Mutating an antibody Fv against a Rhodocyclales DUF465 domain-containing protein

Target sequence: MSDMFEEAINLRHRLDVLRAEHRELDNAISRLSCAPDEDELAMRRLKKRKLIVRDRITLIERVLRPESPA

Starting Fv: VH: QVHLVQSGSELKKPGASVKVSCKASGYTSTDLIIKWVRQAPGQGLEWMGWIIPALGVIAYAQGFTGRFVFSLDTSVDTAFLEISSLKTEDTGIYYCATDEYKEVSDDPYDDEVYVVWGRGTLVTVSS VL: QSVLTQPPSASGTPGQSVNISCSGSSSNIADSYFYWYQQLPGTAPKLLIYRNNKRASGVPDRFSGSKSDTSASLAISGLRSEDEADYYCATVDSITKDQLFGGGTKLTVL

In silico complex, binder last:
């Protein structure tokens, strides 16, 4: 097996963890937006982290999908 | 747009080492995937492997796990390929390449794909 | 190890059509996308076709790609002398994640 095979297994695991975190962040953002006197700083931090997690998911999906051999 | 500028030709003797550079501009560090490709004289293309800095991944294709080392110096936006203990069969053109994606919808599978290649670095290993 | 096999050469006359085949040795690539690269003499490869049948930016309509199971084909219609080049298919083994190039086809336009 090549290094690519072992890295794909590792990246699949990382992807699962990130997808779970993304769902947790969505839930946290939803709950915070329904609270009276919404904490603007906390909301901003959650949304920023969600974007970072989403971008990482996208990069790993590009690597794991057999769509770009170059 | 990403541009890749590769270092100039190298003439080496067997047993020496060489370090080929690939300077990138116009990229975002979070999306960069750098791939290395070898082409021996009169032969086809061979994948050597890749570096994905944002993920901390360096992976080598089968046959390239020994004398070949990929690295990145982010301070000068330059990827390197180092080949140690050079052999005459290492003679060839070494390309770096990277993918660029442009979103056209919310589905990443719909993204347009552009592949940017360097011009290649000729490495000649001869007695 | 999966292998992509191309004919070593192909030829046609100006204005005619040619197909360049690319045959995979393993079912591991049945669900993988195929890509085609053109390499003009003395230059780096250039992407022609991605995701089986999509033309890269700036590639004329006379280039088209197709895939069936583990095989792919590049069709070039209205041949021109500037099409004389080496053509490579490429894909990824979906199981081992090995990146693969075909051996290349030298196209001569007579």
């Amino acid at each position: 097996m090549s290094d690519m095979f072992e890295e794909a297994i590792n990246l699949r695991h990382r992807l699962d963890v990130l997808r779970a975190e993304h769902r947790e962040l969505d839930n946290a953002i939803s709950r915070l937006s329904c609270a009276p006197d919404e904490d603007e700083l906390a909301m901003r931090r959650l949304k920023k982290r969600k974007l970072i997690v989403r971008d990482r998911i996208t990069l790993i999906e590009r690597v794991l999908r057999p769509e770009s051999p170059a | 747009q990403v541009h890749l500028v590769q270092s100039g030709s190298e003439l080496k003797k067997p047993g020496a080492s060489v370090k080929v550079s690939c300077k990138a501009s116009g990229y975002t560090s979070t999306d960069l995937i750098i791939k290395w490709v070898r082409q021996a004289p009169g032969q086809g293309l061979e994948w050597m492997g890749w570096i994905i800095p944002a993920l901390g991944v360096i992976a080598y294709a089968q046959g390239f796990t020994g004398r070949f080392v990929f690295s990145l110096d982010t301070s000068v936006d330059t990827a390197f390929l180092e080949i140690s203990s050079l052999k005459t069969e290492d003679t060839g053109i070494y390309y770096c390449a990277t993918d660029e994606y442009k979103e056209v919808s919310d589905d990443p599978y719909d993204d347009e794909v552009y592949v940017v290649w360097g011009r290649g670095t000729l490495v000649t290993v001869s007695s | 190890q999966s292998v992509l096999t191309q004919p070593p050469s192909a030829s046609g006359t100006p204005g005619q059509s040619v197909n360049i085949s690319c045959s995979g040795s393993s079912s591991n690539i049945a669900d993988s996308y195929f890509y085609w690269y053109q390499q003009l003499p003395g230059t780096a490869p250039k992407l022609l076709i991605y995701r089986n049948n999509k033309r890269a930016s700036g590639v004329p309509d006379r280039f088209s790609g197709s895939k069936s199971d583990t095989s792919a084909s590049l069709a070039i219609s209205g041949l021109r002398s500037e099409d004389e080049a080496d053509y490579y298919c490429a894909t990824v083994d979906s199981i081992t994640k090995d990146q693969l190039f075909g051996g290349g086809t030298k196209l001569t336009v007579l």

The site comprises two helical stretches, around M4–R14 and D55–L64, and the C-terminal tail, R65–A70. Binder residues carry H: (heavy chain) or L: (light chain), target residues have no prefix, and numbering is sequential along each chain. All structures are modelled, so every effect on binding is a prediction rather than a measurement. Each candidate is compared with the parent sequence, the best design so far.

(1) L:V92K replaces a CDR-L3 valine that rests on P66. The mutation seems to enhance predicted affinity and is retained. The lysine hydrogen-bonds to the backbone of V63 and R65 and lies along P66–S68, probably because its long side chain can bring an amine to carbonyls exposed where the helix ends.

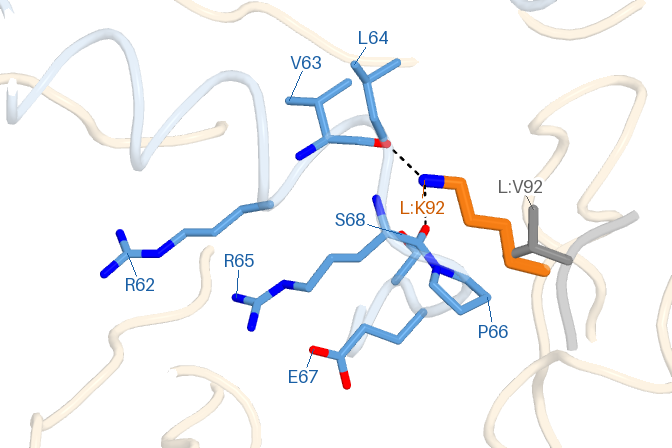
L:V92K beside R62–S68, with the old side chain gray, the new one orange and target residues blue. These views use one predicted model apiece and draw its polar contacts as dashes; a bond that most other predictions lack is treated as absent in the text.

(2) L:Q99F removes a CDR-L3 glutamine that hydrogen-bonds to S68. Our model suggests that it hinders recognition of the target, so glutamine stays. Phenylalanine finds no stable contact, plausibly because its ring cannot replace the amide's hydrogen bonds.

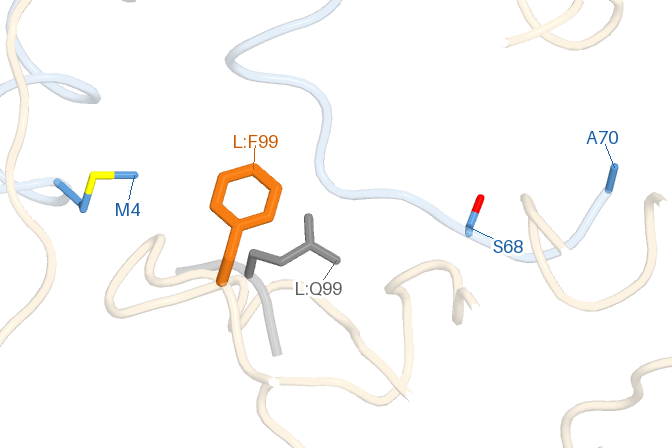
L:Q99F with M4, S68 and A70.

(3) L:K97I alters a CDR-L3 lysine that touches M4 and A8 and hydrogen-bonds to the L64 backbone. The binder bearing it is predicted to stick better than the parent sequence, which it replaces. Isoleucine gives up the hydrogen bond but still meets M4 and A8, suggesting that this nonpolar patch prefers a hydrophobic partner.

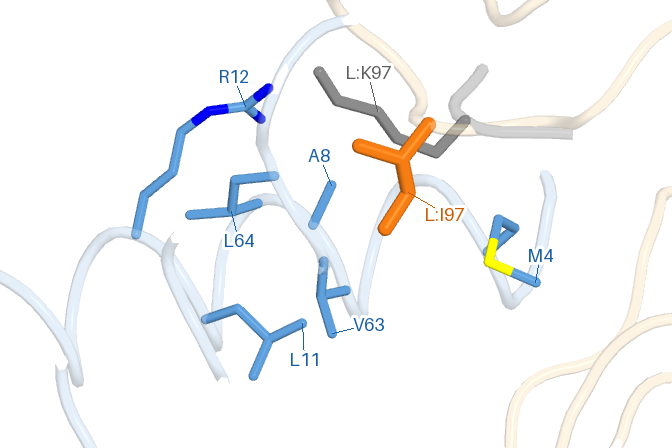
L:K97I with M4, A8 and L64.

(4) L:K92V reverts the lysine, now bonded to the backbone of V63, R65 and E67. With it applied, binding is expected to be reduced, and lysine is kept. Valine only grazes P66, supporting the inference that the backbone hydrogen bonds matter.

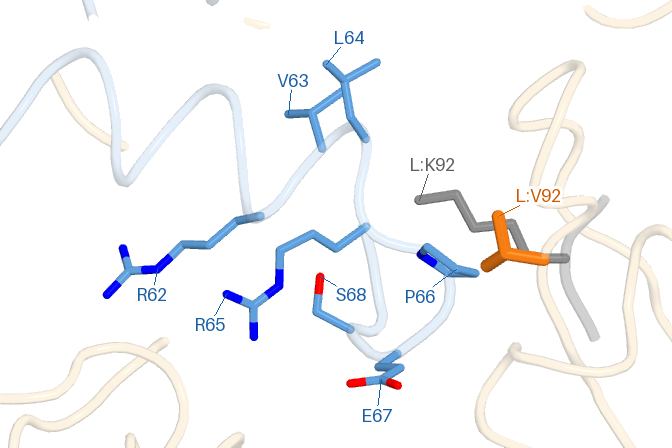
L:K92V beside R62–S68.

(5) H:Y101Q + L:Y33D + L:I97R changes a CDR-H3 tyrosine contacting R62, E67 and P69, a CDR-L1 tyrosine contacting P66 and E67, and the isoleucine on M4 and A8. The predicted effect is lower affinity, and the set is discarded. H:Q101 keeps only R62 and L:D33 only E67, while L:R97 adds contacts with F5, V63 and L64. These gains apparently fail to compensate, although no single mutation can be blamed.

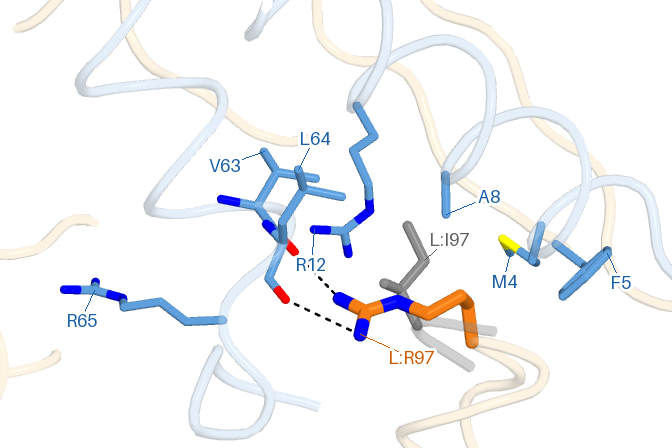
L:I97R with M4, F5, A8, V63 and L64.

(6) H:D31L replaces a CDR-H1 aspartate lying against L59. It seems to leave predicted affinity intact, and the parent sequence stands. Leucine also reaches D55 and T58, but losses elsewhere, including H:I52 against V63, may offset the extra packing.

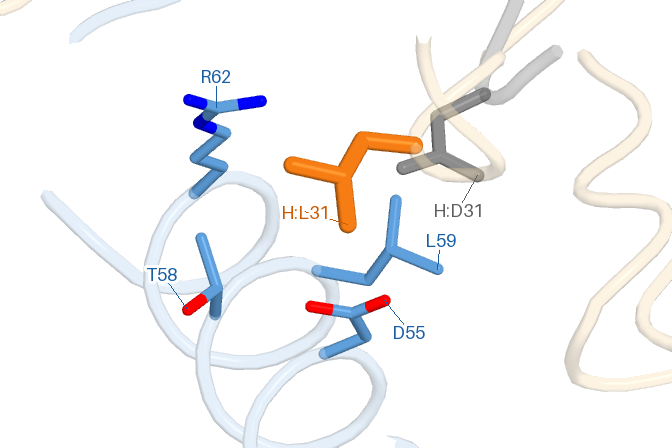
H:D31L with D55, T58 and L59.

(7) H:D31L + H:V57A + L:Y33D combines that mutation with changes to a CDR-H2 valine on E7 and the tyrosine on P66 and E67. Our model suggests that the set enhances recognition, and all three are carried forward. H:L31 meets D55 and L59, L:D33 preserves the tyrosine's contacts, and H:A57 only brushes E7 and R14. The smaller alanine may let H:W50 reach E7 and L11, as it now does, but its contribution is not isolated.

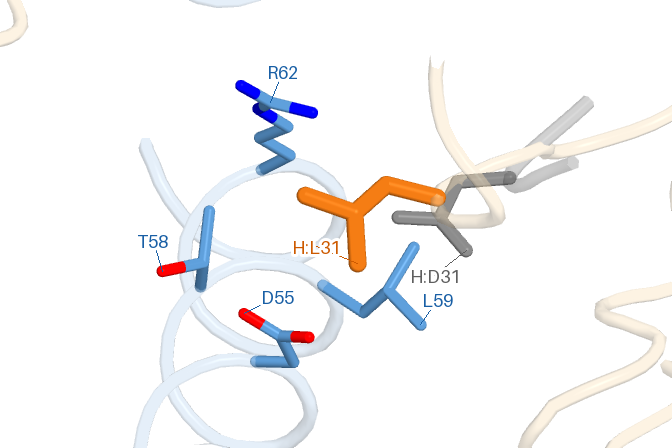
H:D31L with D55, L59 and R62.

(8) L:Y35G removes a CDR-L1 tyrosine that bonds to the E67 backbone and covers S68 and P69. This binder is predicted to stick about as well as the parent sequence, which is kept. Glycine scarcely reaches S68, but new heavy-chain contacts with P69 and A70 may compensate.

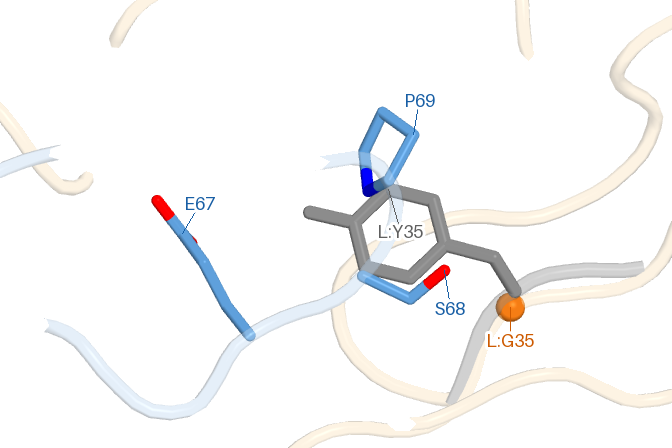
L:Y35G with E67, S68 and P69.

(9) H:V113I enlarges a CDR-H3 valine in marginal contact with P69. With it applied, modelled binding is enhanced, and the candidate becomes the parent sequence. Isoleucine settles against P69, its extra carbon probably closing a gap to the proline ring.

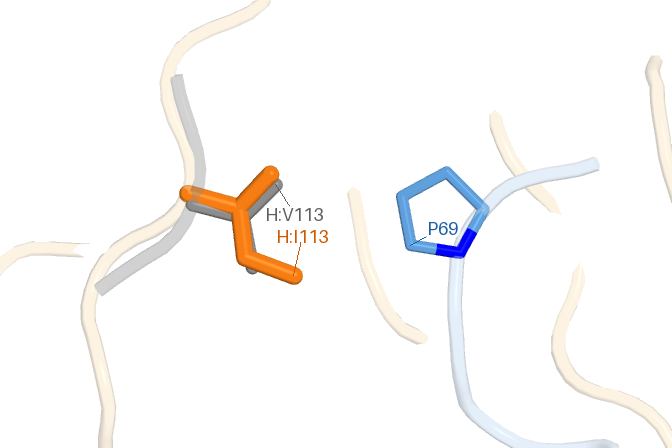
H:V113I beside P69.

(10) H:Y101L replaces the tyrosine lying against R62. The computed result is a large drop in affinity, and tyrosine stays. Leucine hardly meets R62, suggesting that a broad aromatic face supports the arginine better than a shorter, branched side chain.

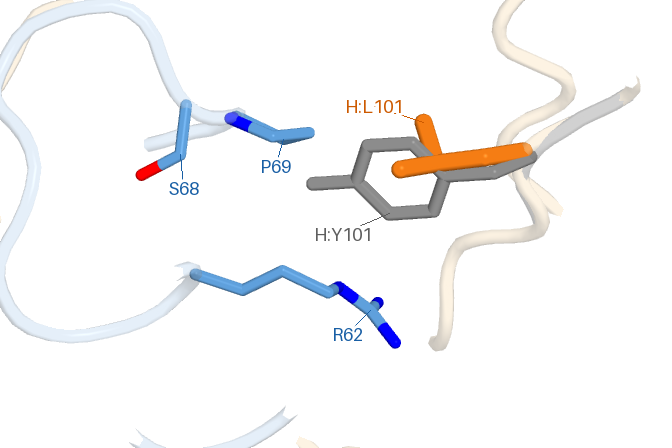
H:Y101L with R62, S68 and P69.

(11) H:W50Y changes the CDR-H2 tryptophan spanning M4, E7, L11 and V63. It seems to diminish predicted affinity and is dropped. Tyrosine keeps M4 and V63 and hydrogen-bonds to E7 but loses L11, so the larger ring probably bridges the helices better.

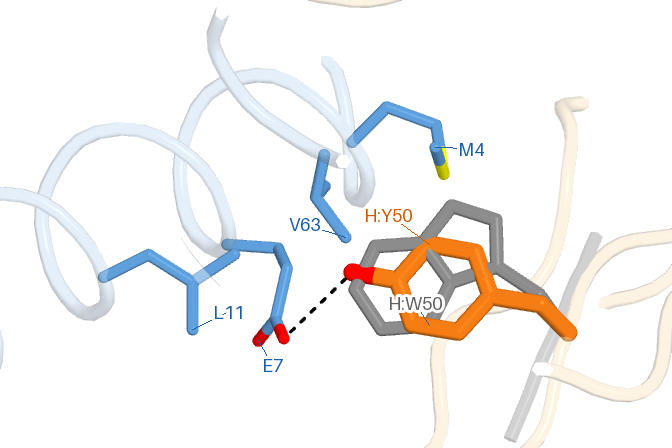
H:W50Y with M4, E7, L11 and V63.

(12) L:D33K + L:K92G + L:I95S alters the aspartate on P66 and E67, the lysine bonded to the backbone of R62, V63, R65 and P69, and a CDR-L3 isoleucine whose backbone bonds to R12. Our model suggests that the set hinders recognition, and it is rejected. L:K33 preserves its contacts, whereas L:G92 and L:S95 merely skim the target. Losing the L:K92 hydrogen bonds is a likely cause, consistent with candidate 4, though not separable here.

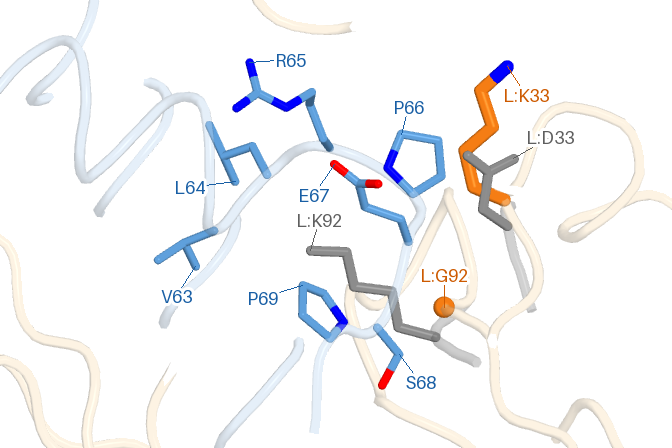
L:K92G + L:D33K beside V63–P69.

(13) H:A59R replaces a CDR-H2 alanine set against M4 and E7. This binder is predicted to stick far worse than the parent sequence, so alanine remains. Arginine makes only glancing contact with E7 and A8, and H:W50 loses M4, suggesting too little room for a long side chain.

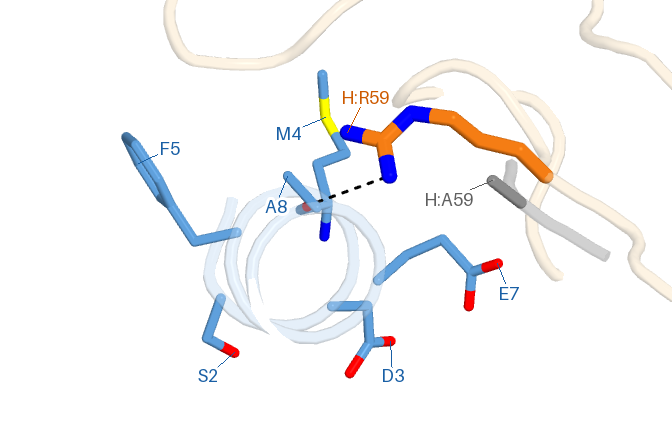
H:A59R with M4, E7 and A8.

(14) H:L55S + L:D31E + L:S32L changes two CDR-L1 residues on P66 and a CDR-H2 leucine that touches R56, L59 and I60 and bonds through its backbone to R14. With these applied, binding is expected to be greatly reduced, and none is kept. The complex cannot be modelled reliably, so contacts cannot explain the result.

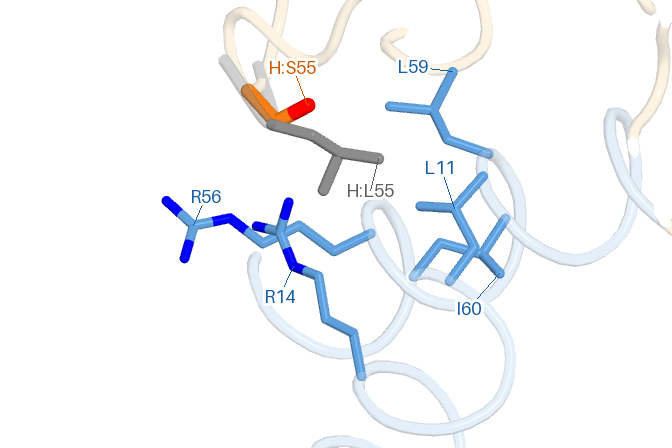
H:L55S laid onto the parent sequence's pose, with R14, R56, L59 and I60.

(15) L:I95H replaces the isoleucine whose backbone bonds to R12. The predicted effect is essentially unchanged affinity, and the parent sequence stands. Histidine keeps the same bond, which presumably tolerates either side chain.

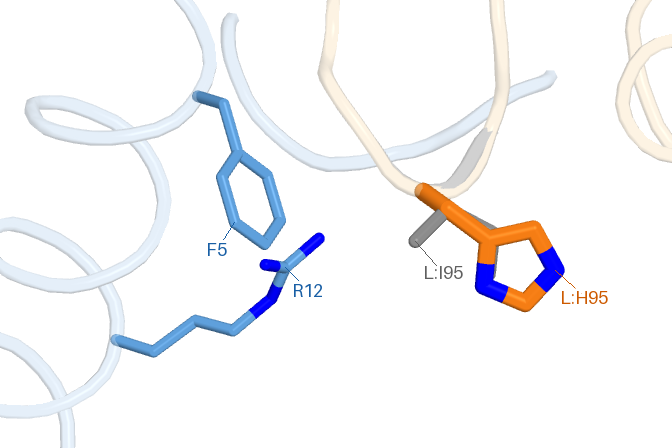
L:I95H with F5 and R12.

The best design is candidate 9, carrying H:D31L + H:V57A + H:V113I + L:Y33D + L:V92K + L:K97I. It is predicted to bind far better than the starting Fv, and its interface is modelled with confidence.

Final Fv: VH: QVHLVQSGSELKKPGASVKVSCKASGYTSTLLIIKWVRQAPGQGLEWMGWIIPALGAIAYAQGFTGRFVFSLDTSVDTAFLEISSLKTEDTGIYYCATDEYKEVSDDPYDDEIYVVWGRGTLVTVSS VL: QSVLTQPPSASGTPGQSVNISCSGSSSNIADSDFYWYQQLPGTAPKLLIYRNNKRASGVPDRFSGSKSDTSASLAISGLRSEDEADYYCATKDSITIDQLFGGGTKLTVL

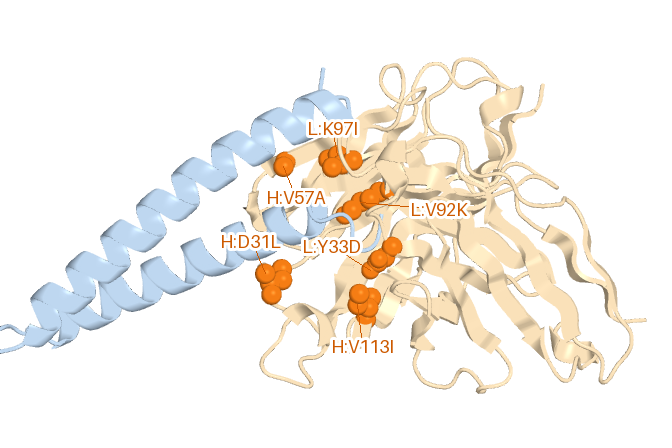
The final complex, with the target pale blue, the binder pale orange and side chains that differ from the start as orange spheres.

The predictions favor a binder that covers both helices while holding the tail. On the helices, they favor tryptophan at H:50 across M4, L11 and V63, tyrosine at H:101 against R62, a small residue at H:59, and a hydrophobic one at L:97 on M4 and A8. Toward the tail, they favor lysine at L:92 and glutamine at L:99 for backbone hydrogen bonds, with isoleucine at H:113 against P69. Leucine at H:55 and the set H:L31, H:A57 and L:D33 are supported only by combined mutations. The changes to avoid are a bulky, charged residue at H:59, smaller replacements for the aromatics at H:50 and H:101, and nonpolar side chains at L:92 or L:99.